Student: How does an antibody grip a surface that mixes aromatic and aliphatic side chains with polar and charged ones? That is the problem posed by this HTH HARE-type domain-containing protein from the Parcubacteria group.

The target sequence is: MTKKLSFSDAAYEILRQTNEALSSVELVDIALLKGLIETKGKTPEATMWSVLYLEGQRNGTKSRFILIGKDKWALSEWGKETIQVEIEKYNKDTQEIQLKI

The starting Fv is: VH: DVQLQESGPSLVKPSQTLSLTCSVTGDSVSDGLWSWIRKFPGNRLEYMGFVIHGDETYYNPSLKSRISITRDTSKNQYYLDLNSVTTEDTATYYCANPLLEYWGQGTLVTVSA VL: DIVLTQSPATLSVTPGNSVSLSCRASQSIEFRLHWYQQKSHESPRLLIKYASVLESGIPSRFSGSGSGTDFTLSINSVETEDFGMYFCQQSVILPYTFGGGTKLEIK

This is the structural model for those sequences.
């Protein structure tokens, strides 16, 4: 019998498997699709964002999650160089959107 | 295209409450992290606190529970209240989310009798 | 609280020369250190995030390095628009803290 995960544990499992930074929206969508979480709230993506951020505050350097943009999350276990690459990708994507506007 | 703008009084008397408003355009205050930062004379910056989803807050312990940060999602604004001010609270106050380059222009508040 | 100590407090430089600004943390902050520039009468501007990642739109003459407790902001061939205050900030442990700043001024 599969038990539901907390939002943060679901996010961890998803990020560990995808190996790329994802938004709280993407994390919720994947977690719901995979049956990892259930939600009764109206804004599960906002709940996901807050849960991930507050875990960082409670755990400091031992936090599993790093916010690398407005709403993009990485795993701290990926390491400095990998996370910096993801941040550079985020910056590049954001810059391309601005130029097309 | 996010813009933050502080508003409120520029002069407050000691023992009064300093109240500031941050008006936000181009993004919603219902999501993310919305903070207040102040810069004292002499260029010292202090992170005061923030509000996030569910009206959860964090306040710098240095402010000794004098601080309150709230939001009004219908007006897309968030607020700073700092109680029982002294002349040591004279500073430029910014609404901000600094890692996203969201900074207001800043507003100088002088606390003087 | 994590104390960030910036040195020197003031750095005088002739445009065209290169400089390095130091920020030291009182305990390890891994790579979660960010650099800001603030010119007179302006809001802070993010230059470098996570020790060495250049923010979009920032000239490549700016670079950051370091990890743990010792961090450096380097400006290769300082230009006249670079004069102003520079602050480091950590985002590891609340309250987030800023360094005392380095003033970069014309020699």
């Amino acid at each position: 019998m599969t038990k539901k995960l907390s939002f943060s544990d679901a996010a961890y499992e998803i990020l560990r498997q995808t190996n790329e930074a994802l938004s709280s929206v993407e994390l919720v969508d994947i977690a719901l699709l995979k049956g990892l979480i259930e939600t009764k709230g109206k804004t599960p993506e906002a709940t996901m964002w807050s849960v991930l951020y507050l875990e960082g505050q409670r755990n400091g350097t031992k936090s599993r999650f790093i916010l690398i943009g407005k709403d993009k999350w990485a795993l701290s276990e990926w390491g400095k160089e990998t996370i910096q690459v993801e941040i550079e990708k985020y910056n590049k994507d954001t810059q391309e959107i601005q130029l097309k506007i | 295209d996010v813009q933050l703008q502080e508003s409120g009084p520029s002069l407050v008397k000691p023992s009064q409450t300093l109240s500031l408003t941050c008006s936000v355009t181009g993004d919603s205050v219902s999501d993310g992290l919305w903070s207040w930062i102040r810069k004292f004379p002499g260029n010292r910056l202090e992170y005061m606190g923030f509000v996030i989803h569910g009206d959860e807050t964090y306040y710098n312990p240095s402010l000794k529970s004098r601080i309150s940060i709230t939001r009004d999602t219908s007006k897309n604004q968030y607020y700073l209240d700092l109680n029982s001010v002294t002349t040591e609270d004279t500073a430029t106050y910014y609404c901000a989310n600094p890692l996203l380059e969201y900074w207001g222009q800043g507003t100088l508040v002088t606390v003087s009798a | 609280d994590i104390v960030l100590t910036q040195s020197p407090a003031t750095l005088s430089v002739t445009p065209g020369n290169s400089v390095s600004l130091s920020c030291r943390a009182s305990q390890s902050i891994e790579f979660r250190l960010h650099w800001y520039q603030q010119k007179s009468h302006e809001s802070p501007r993010l230059l470098i995030k996570y020790a060495s990642v250049l923010e979009s739109g920032i000239p490549s003459r700016f670079s950051g390095s370091g990890s743990g407790t010792d961090f450096t902001l380097s400006i290769n061939s300082v230009e006249t628009e670079d004069f102003g205050m520079y602050f480091c900030q950590q985002s590891v442990i609340l309250p987030y803290t800023f360094g005392g700043g380095t003033k970069l001024e014309i020699k």

Tutor: It has to cover the greasy groups while leaving the polar ones a partner or access to water. All structures and binding effects here are computed by a structure prediction model, not measured. HC and LC mean the binder's heavy and light chains, numbered sequentially along each.

Student: Is the variant with HC Y102F, LC F31R and LC Y50F predicted to bind worse than the start?

Tutor: Yes, far worse, and the model cannot place it reliably. In the start, LC F31 lies against target K80 and I83, while LC Y50 rests on target I66 and I87 and hydrogen-bonds to the target L67 backbone. HC Y102 has no consistent contact. Adding charge beside an isoleucine and a lysine could hurt, as could deleting the LC Y50 hydroxyl, but the effects cannot be separated.

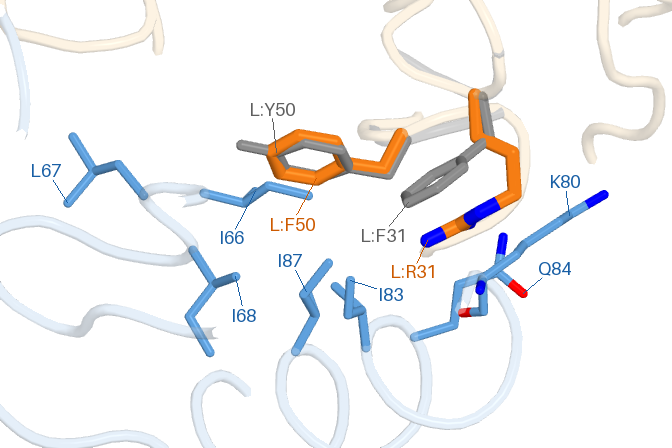
LC Y50F and F31R laid onto the starting pose, with old side chains gray, new ones orange and target residues, including I66, L67, K80 and I83, blue. These views use one predicted model apiece and draw its polar contacts as dashes; only those that persist from model to model count as bonds in the text.

Student: Would LC V92S likely compromise the hold on the target?

Tutor: Yes, severely, by the prediction. The valine sits against target G60 and T61, and with serine no dependable pose emerges. Serine is smaller and polar, so it probably cannot replace the valine's nonpolar cover of that loop.

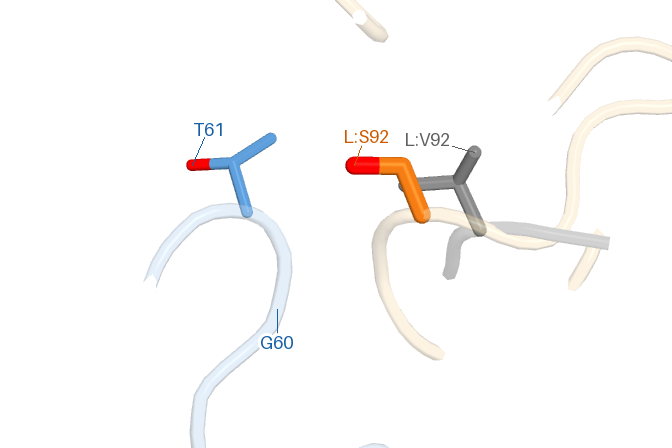
LC V92S beside target G60 and T61.

Student: Is LC R32F expected to enhance or reduce affinity?

Tutor: It is expected to reduce it sharply. The arginine leans on target I66, and the variant has no trustworthy placement. Phenylalanine might seem a natural partner for isoleucine, so that contact does not explain the loss. Perhaps the position needs a flexible chain with a polar tip.

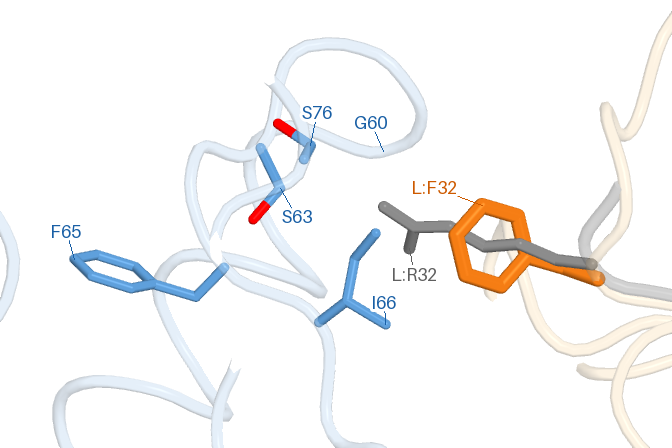
LC R32F with target G60, S63, F65, I66 and S76.

Student: What does LC F31G do to predicted affinity?

Tutor: It lowers it greatly, leaving the pose uncertain. Glycine removes the ring that covers target K80 and I83, and it may also loosen CDR-L1. Since this change comes alone, it suggests that the side chain matters. The start remains the current lead.

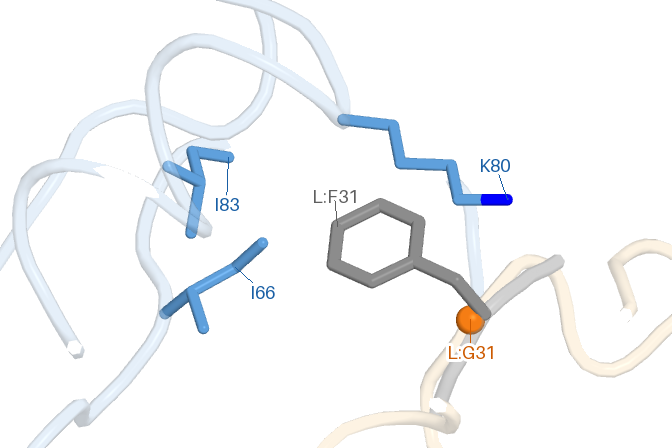
LC F31G laid onto the starting pose near target I66, K80 and I83.

Student: What verdict would you give HC L33A?

Tutor: Favourable: predicted binding goes up, and this becomes the current lead. Alanine touches target W49 and Y53 just as leucine does. HC I52 now reaches target Y53 too, although LC R32 slips off target I66. I infer that a methyl group lets the two target rings settle against the heavy chain more comfortably than a branched side chain does.

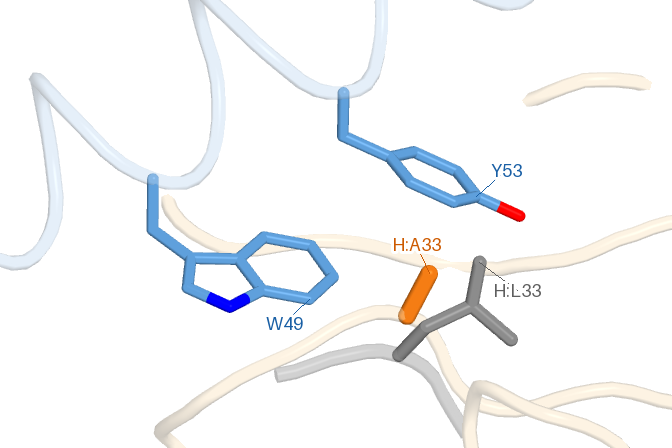
HC L33A with target W49 and Y53.

Student: What consequence does LC L94Y have?

Tutor: Modelled binding becomes stronger, so it is carried forward. Leucine meets only target Q57. Tyrosine keeps that contact, lies against target Y53 and hydrogen-bonds to it, while LC Y96 gives up its own bond to that residue. HC Y58 also comes against target Q57. With one hydrogen bond traded for another, the added ring contact is the likelier source of the gain.

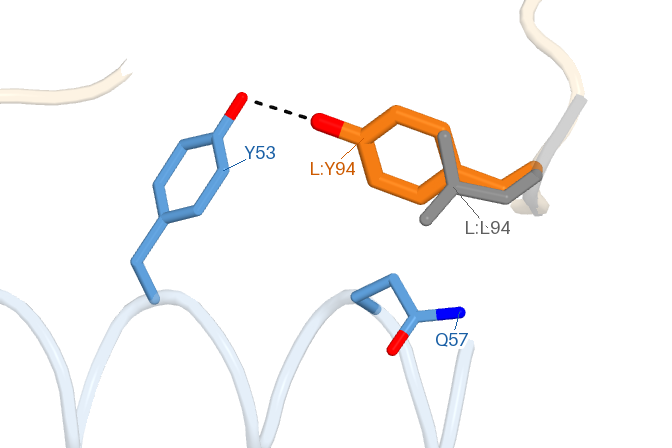
LC L94Y with target Y53 and Q57.

Student: Is the variant with HC F50Y, HC I52L and LC F31L worse at binding than the current lead?

Tutor: Yes, it is predicted to be much worse, with no reliable pose. In the lead, HC F50 covers target Y53, L54 and Q57, and HC I52 covers target W49, S50, Y53 and L54. LC F31 still meets target K80 and I83. These conservative swaps add a hydroxyl, move a branch and remove a ring, and any of them could spoil a close fit.

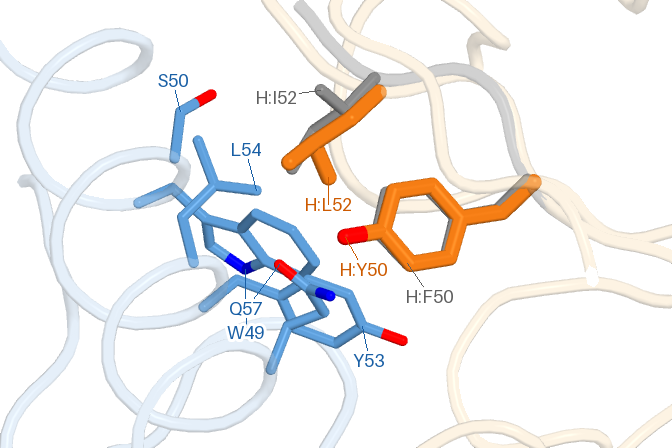
HC I52L and F50Y laid onto the lead's pose near target W49, S50, Y53, L54 and Q57.

Student: Would HC L99V, LC F31W and LC I93N together compromise the hold?

Tutor: Yes, they likely weaken it. At HC 99, valine keeps target L67 but loses target G69. The tryptophan adds target I66 to K80 and I83, yet the LC G66 backbone loses its hydrogen bond to target K80. LC 93 only grazes the target either way. The larger ring may displace its neighbours, or the shorter valine may leave a gap, but neither is isolated.

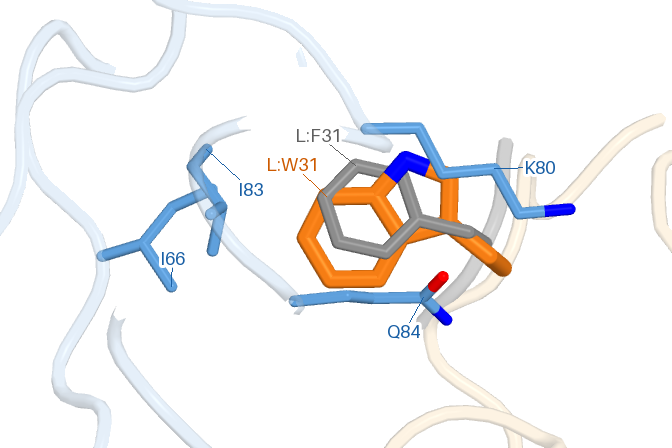
LC F31W with target I66, K80, I83 and Q84.

Student: On the current lead, is LC V92S expected to enhance or reduce affinity?

Tutor: To reduce it again, though less drastically. Valine presses on target T61, whereas serine merely brushes target G56, G60 and T61. LC Y94 also loses both its packing and its hydrogen bond with target Y53. New contacts from LC E30 to target T61, LC R32 to target S76 and LC Y96 to target Q57 apparently fail to compensate. The valine may help seat CDR-L3 as a whole.

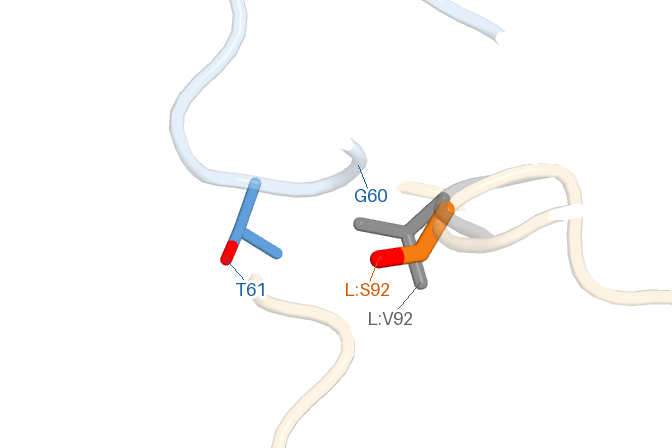
LC V92S in the later lead, beside target G60 and T61.

Student: What does LC Y50R do to affinity?

Tutor: It lowers predicted affinity steeply, and the model settles on no clear pose. Tyrosine lies across target I66 and I87 and bonds to the target L67 backbone, while its own backbone bonds to target Q84. Arginine can donate hydrogen bonds, but it probably fits poorly between isoleucines, where its charge would be costly to bury.

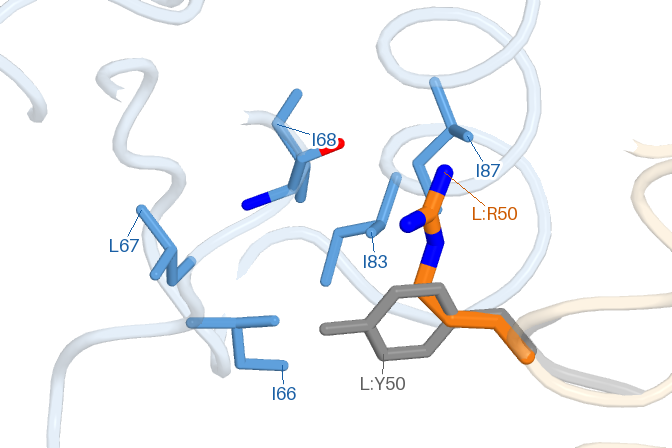
LC Y50R laid onto the lead's pose near target I66, L67, I68, I83 and I87.

Student: What is the verdict on LC K49R?

Tutor: Neutral: computed binding is about flat, so lysine stays. Both residues at this framework position hydrogen-bond to target N91. Arginine gives up packing on target I87 and gains a bond to the target I68 backbone, which looks like an even trade.

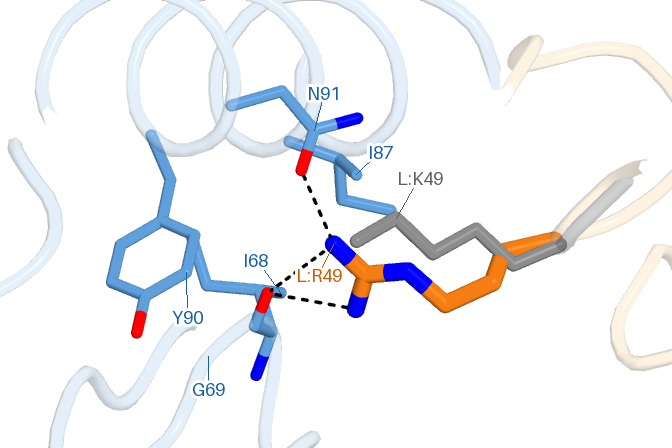
LC K49R with target I68, G69, I87, Y90 and N91.

Student: And what follows from HC D31M?

Tutor: Stronger predicted binding, and a new current lead. Aspartate makes no lasting contact, while methionine reaches target E45, A46, W49 and D71. Its flexible, nonpolar chain suits the tryptophan and alanine. Removing a negative charge near two acidic target residues may help as well.

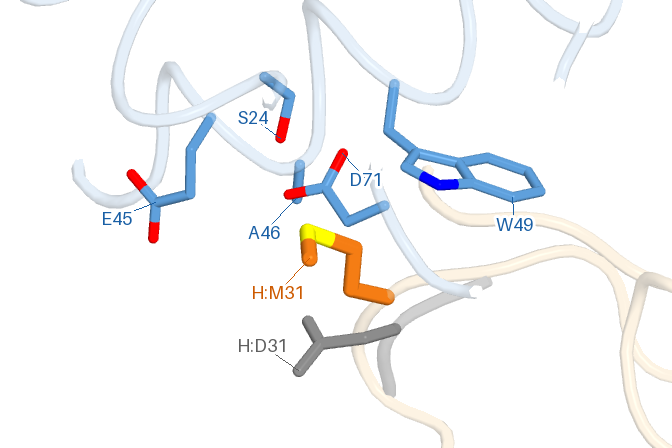
HC D31M with target S24, E45, A46, W49 and D71.

Student: Is the variant with HC I52V, HC P98A and LC S56V worse at binding than that lead?

Tutor: No, it is predicted to be better, and all three changes are kept. At HC 52, valine retains target S50 and L54 but withdraws from target W49 and Y53. At HC 98, alanine meets both rings, where proline meets only target W49. At LC 56, a glancing contact with target N91 becomes packing on target N91 and Q95. More room around the rings and wider cover of that helix are both plausible causes, so no single change earns the credit.

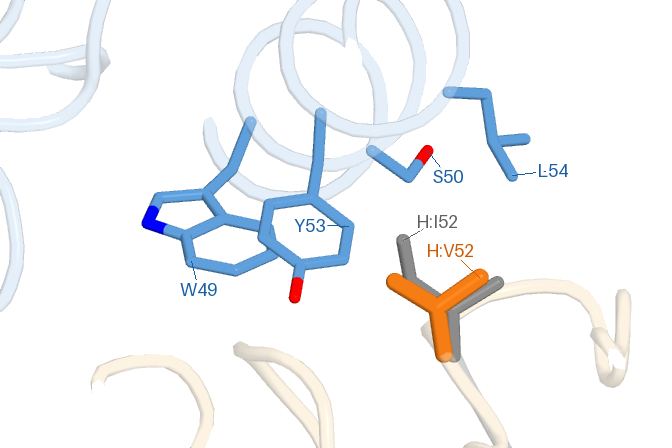
HC I52V with target W49, S50, Y53 and L54.

Student: Would HC G32F compromise the hold?

Tutor: Unlikely; the hold probably stays about the same, and the change is not kept. Glycine just skims target W49, while phenylalanine lies against target W49, K70 and D71. The extra contact brings no evident gain, perhaps because covering charged groups or losing glycine's backbone freedom offsets it.

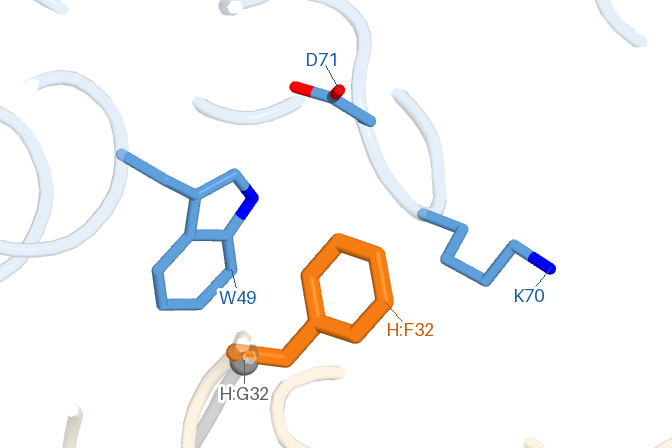
HC G32F with target W49, K70 and D71.

Student: Is HC G26A expected to enhance or reduce affinity?

Tutor: Neither, so glycine remains. Both residues sit at the fringe, hardly reaching target K70. A hydrogen bond appears between HC D1 and target Q98, but such a peripheral bond probably offers little over bonding to water.

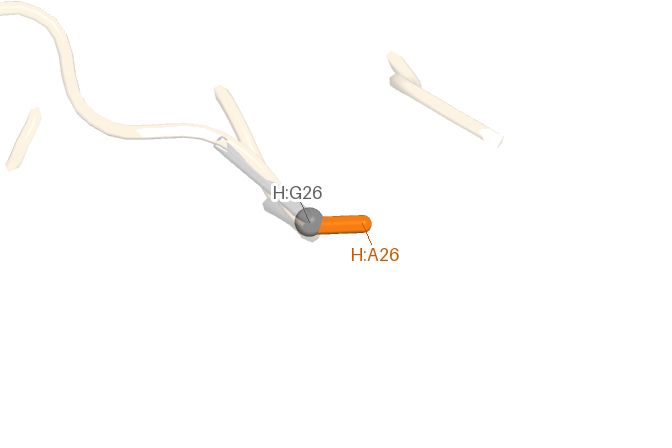
HC G26A, with no target residue close enough to be drawn.

Student: What does HC Y58S do to affinity?

Tutor: Nothing meaningful in the model, and the lead keeps tyrosine. Serine preserves the contact with target Q57 and adds a hydrogen bond to it. HC H53 gains packing and a bond with target T47, and LC E30 settles on target T61, while LC Y94 loses its bond to target Y53. These shifts seem to balance, suggesting that a ring is dispensable at HC 58.

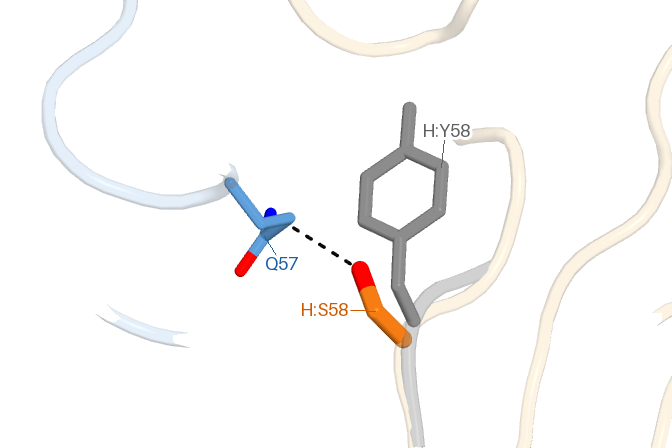
HC Y58S beside target Q57.

Student: How would you judge LC E30N?

Tutor: Unfavourably: predicted binding goes down, so glutamate stays. It only brushes target T61, and asparagine has no persistent contact. So slight a contact hardly explains the drop, and an effect of charge or loop shape is only a guess.

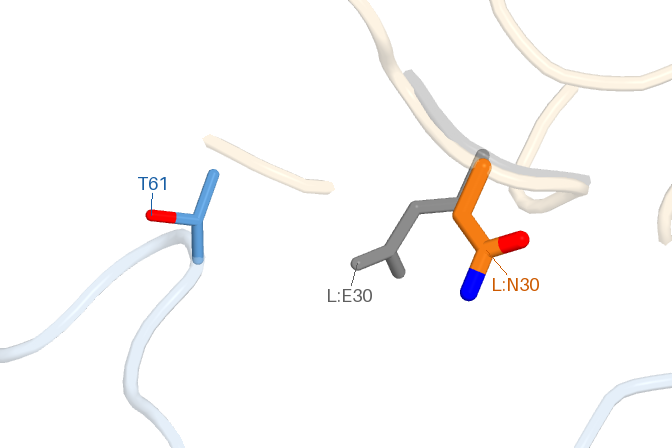
LC E30N near target T61.

Student: What consequence do HC L99F, LC Y50S and LC V53A have together?

Tutor: Predicted binding becomes far weaker, with no credible pose. In the lead, HC L99 meets target L67 and G69, LC Y50 spans target I66 and I87, and LC V53 covers target Q84, I87 and E88. Shrinking both LC residues probably uncovers target I87, and the new HC ring may crowd its site. The result fits the earlier loss with LC Y50R, but cannot be assigned to one change.

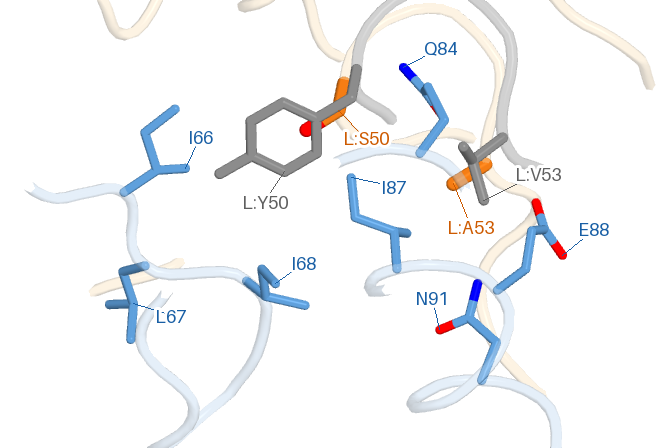
LC Y50S and V53A with target I66, L67, I68, Q84, I87, E88 and N91.

Student: Which design comes out best overall?

Tutor: The one carrying HC D31M, L33A, I52V and P98A with LC S56V and L94Y. It is predicted to bind far better than the start, with a confidently modelled interface.

Its sequence is: VH: DVQLQESGPSLVKPSQTLSLTCSVTGDSVSMGAWSWIRKFPGNRLEYMGFVVHGDETYYNPSLKSRISITRDTSKNQYYLDLNSVTTEDTATYYCANALLEYWGQGTLVTVSA VL: DIVLTQSPATLSVTPGNSVSLSCRASQSIEFRLHWYQQKSHESPRLLIKYASVLEVGIPSRFSGSGSGTDFTLSINSVETEDFGMYFCQQSVIYPYTFGGGTKLEIK

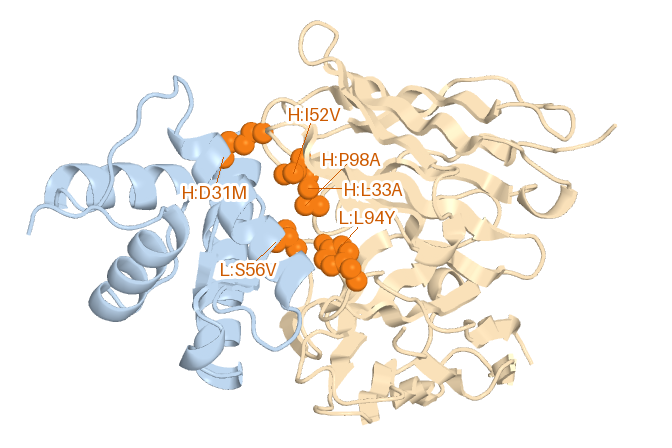
The final complex, with the target pale blue, the binder pale orange and side chains that differ from the start as orange spheres.

Student: So what does this target want from a binder?

Tutor: Around target W49 and Y53, the predictions favour close nonpolar contact without crowding: alanine at HC 33, methionine at HC 31 and tyrosine at LC 94. HC F50, V52 and A98 complete that patch, and LC V56 reaches target N91 and Q95, though none is tested alone. HC D27 keeps a salt bridge to target K70.

On the light chain, the predictions favour keeping Y50 against target I66 and I87, F31 against target K80 and I83, and V92 against target T61, along with R32 and E30. LC 49 accepts lysine or arginine, and HC 26, 32 and 58 tolerate the changes tried without benefit. The things to avoid are a charge in place of LC Y50, stripping away the LC F31 ring, serine at LC 92 and phenylalanine at LC 32. Extra contacts alone do not ensure better predicted binding.